Editing a nanobody against an endo-arabinase

The target was an endo-arabinase from Bacteroidota: MKKIFFLLLFSVSIGFAQSEEEAIIALLEKESATWRSGDIKAHADCWSIKPYSRILVSTQQGNSIDVPPAIMLNPPANMMGNGGTSKNSNYKMNINGANAWVSHDEESTTQEGITSYTYELRILEKIDGEWKLVGQSIHPRKIE

The starting nanobody, numbered sequentially like the target, was: EVQLVESGGGLVQAGGSLRLSCVASGINANVYFVAWYRQPPGNERDWVATIRLEIPRVADSVKGRFTVSRDNAKNTLYLQMNSLEPEDTATYYCWDFVKNIWGQGTLVTVSS

Nothing was measured in a laboratory: every structure and outcome was a computed prediction.

The first step combined E54W, F97H and V98L. In the starting binder, E54 lay against target I143, F97 against M79, and V98 against P68 and I71. The variant's predicted affinity was far lower than that of the starting design, which remained the current lead. No reliable pose emerged, so the contacts could not show which edit was responsible.

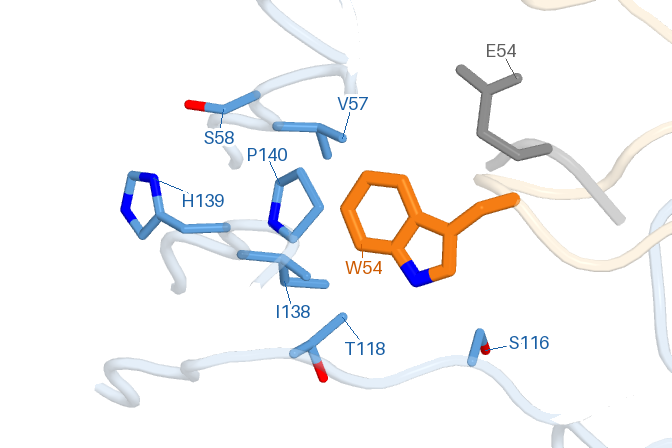
E54W near target V57, S116 and P140, with the old side chain gray, the new one orange and target residues blue. Dashes in these pictures mark polar contacts in a single prediction; the text counts only contacts that most of the models share.

Next came T50V and R57N. Binder T50 hydrogen-bonded to target N78, and R57 to the target backbone at N78 and M80. Following these edits, the complex showed greatly impaired binding in the model, and both were dropped. No dependable pose was found, perhaps because valine lacks threonine's hydroxyl and asparagine lacks arginine's reach.

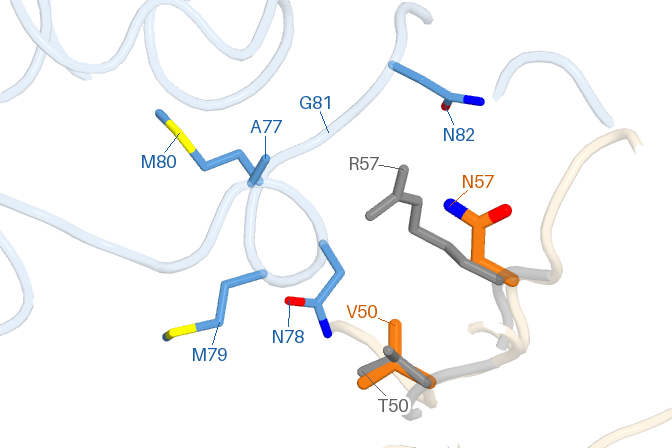
R57N and T50V, laid onto the earlier pose beside target A77 through N82.

Y32H and F33S changed neighbouring CDR1 aromatics. Y32 touched target T59, N63 and I65 and hydrogen-bonded to N63, while F33 covered target V57, I65 and V67. For predicted binding, the pair was highly detrimental and was discarded. The variant could not be placed with confidence; smaller, more polar side chains probably covered these largely hydrophobic strand residues poorly.

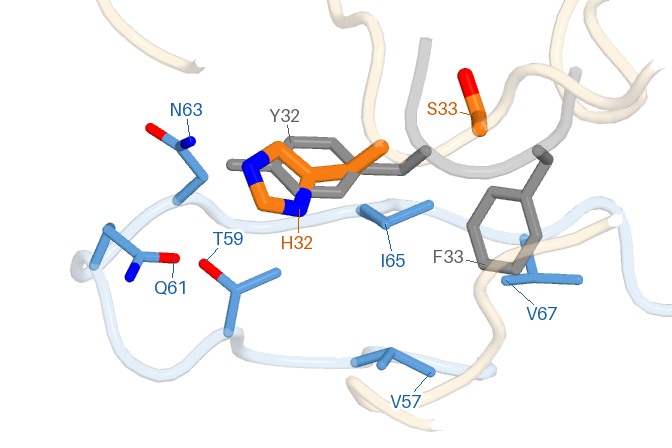
Y32H and F33S near target V57, N63, I65 and V67.

Y32I was then paired with R52W, replacing that tyrosine and an arginine that rested on target M79 and hydrogen-bonded to its backbone. The computed consequence was that binding roughly held, and the current lead stayed. Binder I32 kept only target I65, and W52 still rested on M79. The lost hydrogen bonds therefore seemed dispensable, at least in this combination.

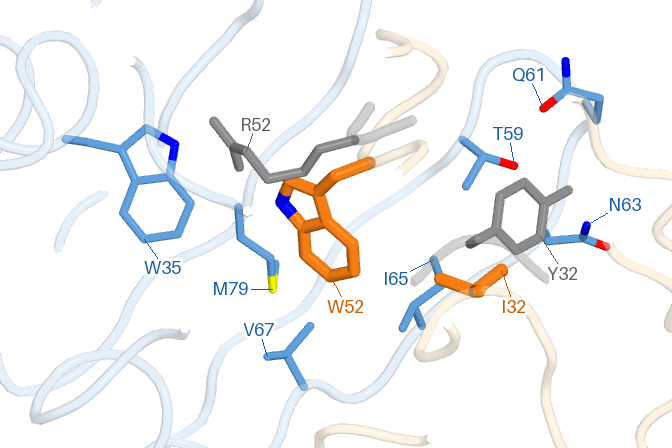
R52W and Y32I near target W35, N63, I65 and M79.

Y32L, F33Y and R52Y together altered the binder's contacts with the target strands around I65 and with M79. With these edits, the grip on the target was expected to weaken greatly, and none was kept. No trustworthy pose remained to explain why, although a hydroxyl added at position 33 might have suited its hydrophobic surroundings badly.

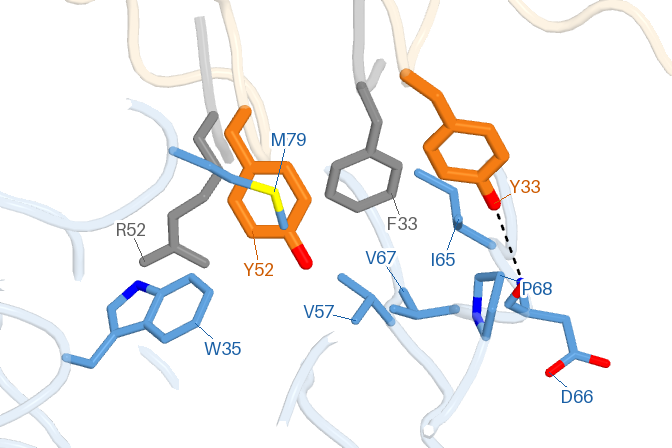
R52Y and F33Y near target V57, I65, V67 and M79.

R52V and L53I edited CDR2, where R52 met target M79 and L53 met target V57. Predicted binding improved, and the variant became the current lead. Both new side chains kept those partners. Binder E54 gained packing and a backbone hydrogen bond at target Q60, and P56 reached target I114, while Y37 lost its hydrogen bond to target N78. The β-branched residues may have helped by resettling the loop.

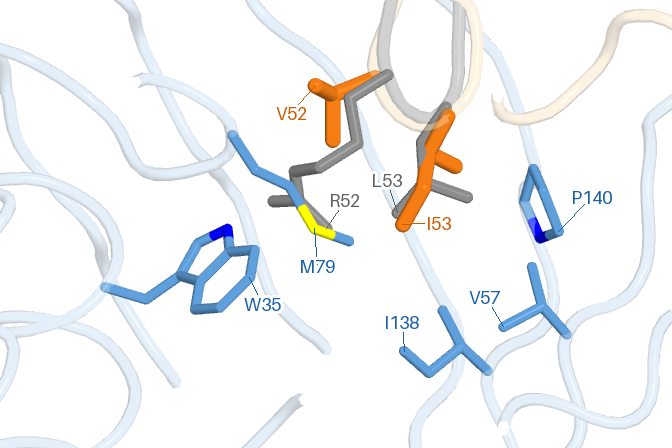
R52V and L53I near target W35, V57 and M79.

The following step made F33S, I53L and F97I. At this point F33 touched target I65 and V67, I53 touched V57, and F97 touched P76 and M79. Modelled affinity was far below that of the current lead, which was retained. No pose was convincing. Since leucine had already served at position 53, the removal of one or both rings seemed the likelier cause.

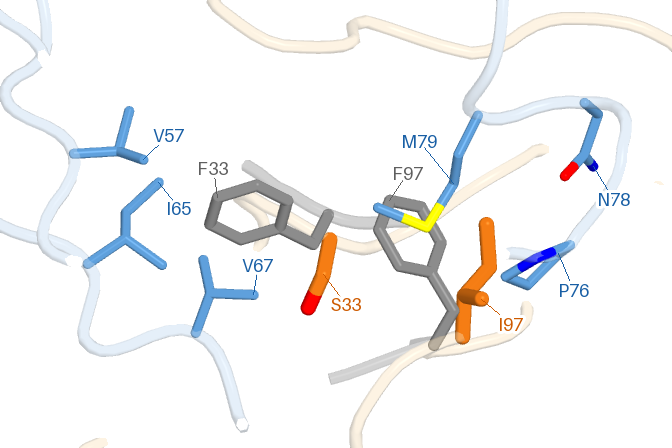
F97I and F33S near target I65, V67, P76 and M79.

N30Y, T50E and R57W came together. N30 had no lasting contact, T50 grazed target N78, and R57 hydrogen-bonded to the target backbone at N78 and M80 while touching G81. Afterwards the complex showed severely impaired predicted binding, and the edits were abandoned. Its geometry was uncertain, but tryptophan probably could not reproduce arginine's hydrogen bonds.

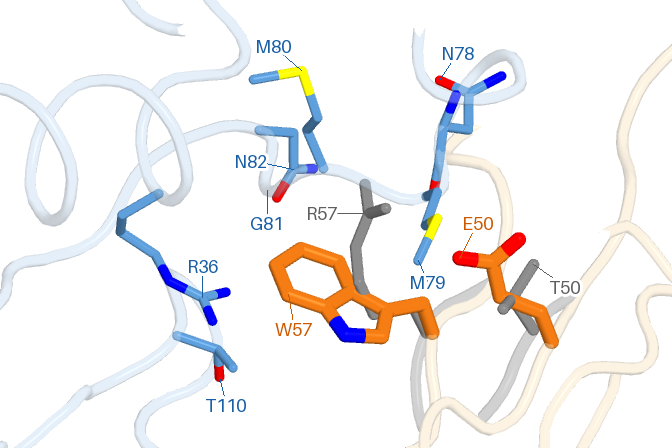
R57W and T50E, laid onto the earlier pose near target N78, M80 and G81.

F33V, V52G and I55L followed. F33 lay on target I65 and V67, V52 on M79, and I55 on I114, S116 and I143. As far as computed binding went, the set was detrimental, and it was not adopted. The pose shifted: V33 lost steady contact, G52 only brushed target T59 and Q61, and L55 kept just I114. Binder E54 left target Q60 and I143 for a salt bridge with R36. This and new hydrogen bonds elsewhere apparently did not repay the lost packing.

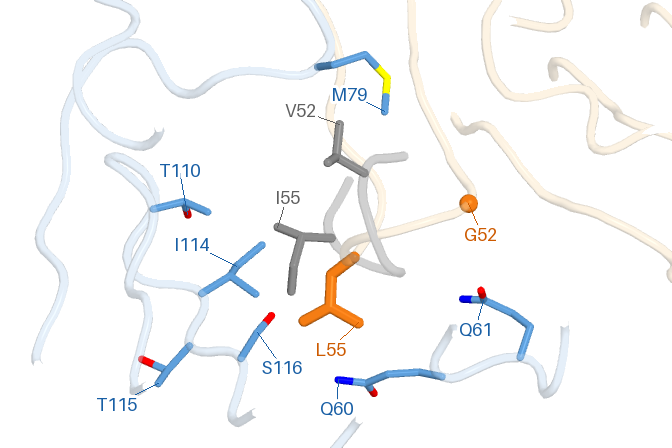
I55L and V52G near target Q61, M79, I114 and S116.

V52R and I53L restored the original residues facing target M79 and V57, while V58Y changed a residue with no stable contact. The predicted result was better binding, and this became the current lead. Binder R52 lay against target W35 and M79, despite the nearby positive charge of target R36, and L53 stayed on V57. The design now differed from the start only by V58Y, which thus accounted for the net gain so far. Y58 made no steady contact either, so its effect was presumably indirect.

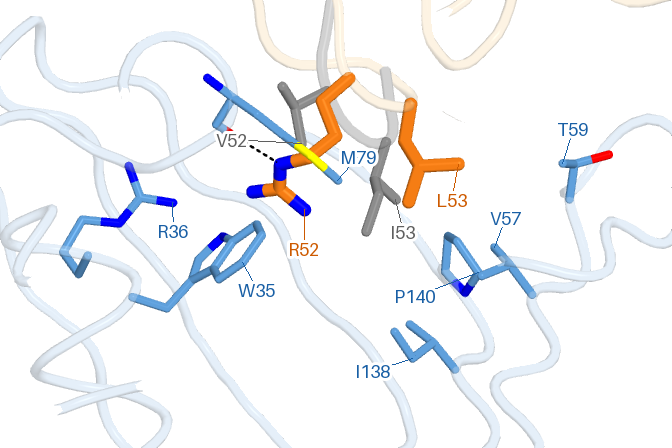
V52R and I53L near target W35, R36, V57 and M79.

V34M and F97V were applied next. V34 had no regular partner on the target, and F97 rested on target M79. The association was predicted to strengthen, and both edits entered the current lead. M34 also lacked a partner, while V97 settled on target P76. Binder F33 now reached target M79, Y37 touched A77, and W47 hydrogen-bonded to the A77 backbone, although some CDR2 contacts were lost. A smaller residue at 97 may have let the target loop approach the framework, but neither edit was tested alone.

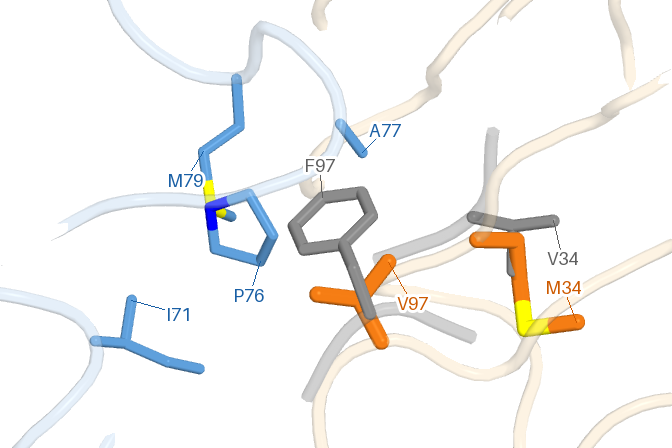
F97V and V34M near target I71, P76, A77 and M79.

R57S and V97S replaced the arginine that held the target backbone at N78 and M80 and the valine on target P76. In predicted binding this was a large regression from the current lead, which stood. No credible pose was obtained. Serine was probably too short for the first role, too polar for the second, or both.

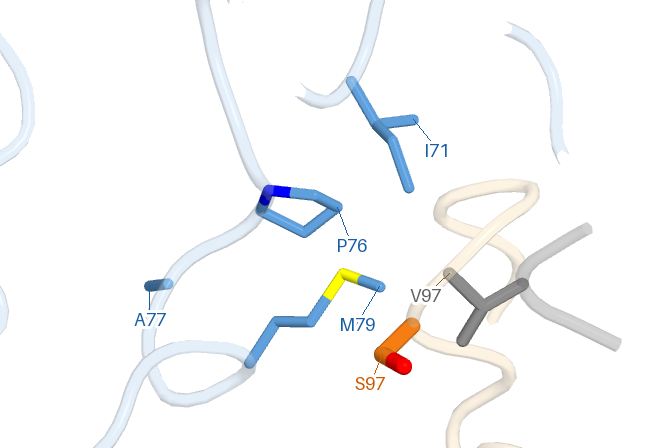
V97S near target I71, P76, A77 and M79.

Another step joined N28G, R52K and P56L. N28 had no persistent contact, R52 lay on target W35 and M79, and P56 skimmed target I114. The variant's expected affinity was far lower than the current lead's, and it was set aside. K52 scarcely reached M79, G28 and L56 made no steady contact, and binder Y37 and W47 lost target A77. Lysine's lack of a flat guanidinium group, or the loss of proline's rigidity, may have loosened the fit.

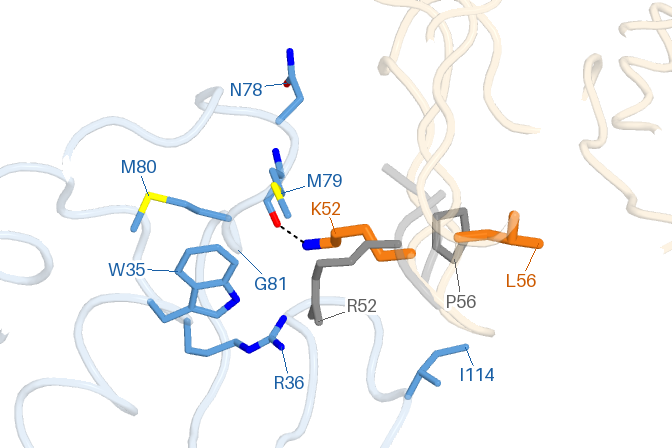
R52K and P56L near target W35, R36, M79 and I114.

F33Y, I55Y and V98L each enlarged a side chain. F33 contacted target V57, I65, V67 and M79; I55 contacted T110 and I114; and V98 contacted I65, V67 and P68. Following the edits, modelled binding was impaired, and the current lead was kept. Y33 retained only I65 and M79, Y55 traded T110 for packing and a hydrogen bond at target S116, and L98 traded I65 for I71. Binder Y37 and W47 again lost target A77, suggesting that the extra bulk disturbed how the binder sat.

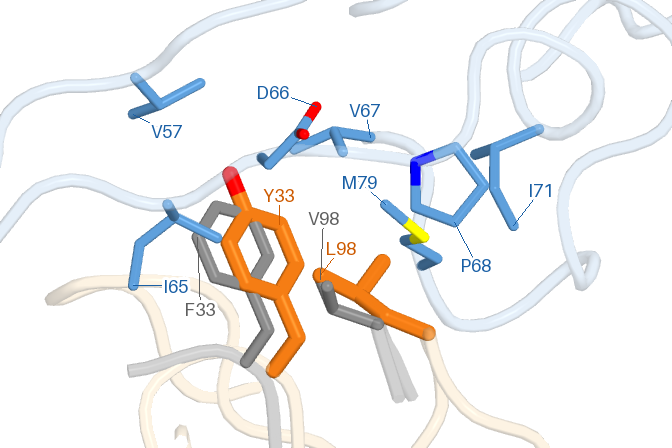
V98L and F33Y near target I65, V67, P68, I71 and M79.

F33W and E54V changed the same phenylalanine and the glutamate lying on target I143. For predicted binding they were strongly detrimental, and neither was carried forward. W33 left the target strands for W35 and I71 while keeping M79, and V54 moved to target S116. Binder Y32 lost its packing on target T59 and N63 and met V57 instead. The larger ring may not have fitted, though E54V could have contributed.

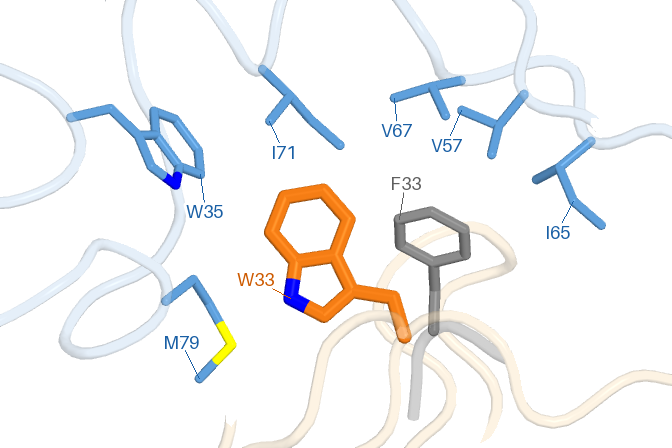
F33W near target W35, V57, I65, I71 and M79.

The best design carried V34M, V58Y and F97V, and was predicted to bind far better than the start, with a confidently modelled interface: EVQLVESGGGLVQAGGSLRLSCVASGINANVYFMAWYRQPPGNERDWVATIRLEIPRYADSVKGRFTVSRDNAKNTLYLQMNSLEPEDTATYYCWDVVKNIWGQGTLVTVSS

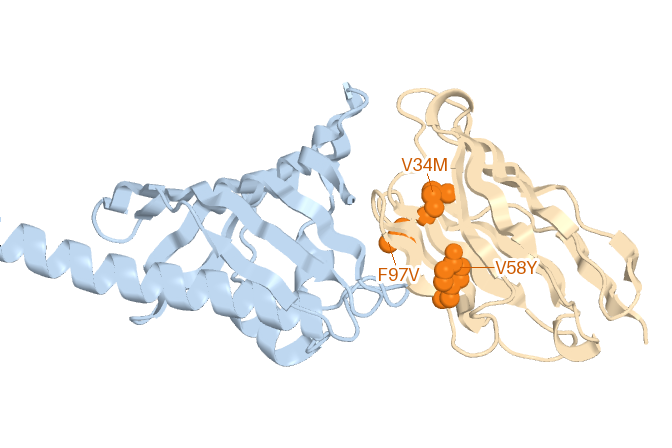
The final complex, with the target pale blue, the binder pale orange and the side chains changed by V34M, V58Y and F97V as orange spheres.

Overall, the predictions favored hydrophobic cover for the target's strands and hydrogen bonds to the backbone of its loop around N78. On the strands, they favored phenylalanine at binder position 33, spanning target V57, I65 and V67 and reaching M79, supported by Y32, V98 and leucine or isoleucine at 53. At the loop, they favored a long hydrogen-bond donor, arginine, at binder position 57, with W47 and T50 holding the backbone of target A77, and W95 and a small hydrophobic residue at 97 against target P76. Binder position 52 accepted arginine, valine or tryptophan lying on target M79, and tyrosine at 58 helped without steady contact.

The predictions disfavored every variant that replaced binder F33 or R57, made position 97 polar, or lengthened V98 to leucine. Those edits always came with others, so the case for avoiding them rested on a recurring pattern rather than on isolated tests.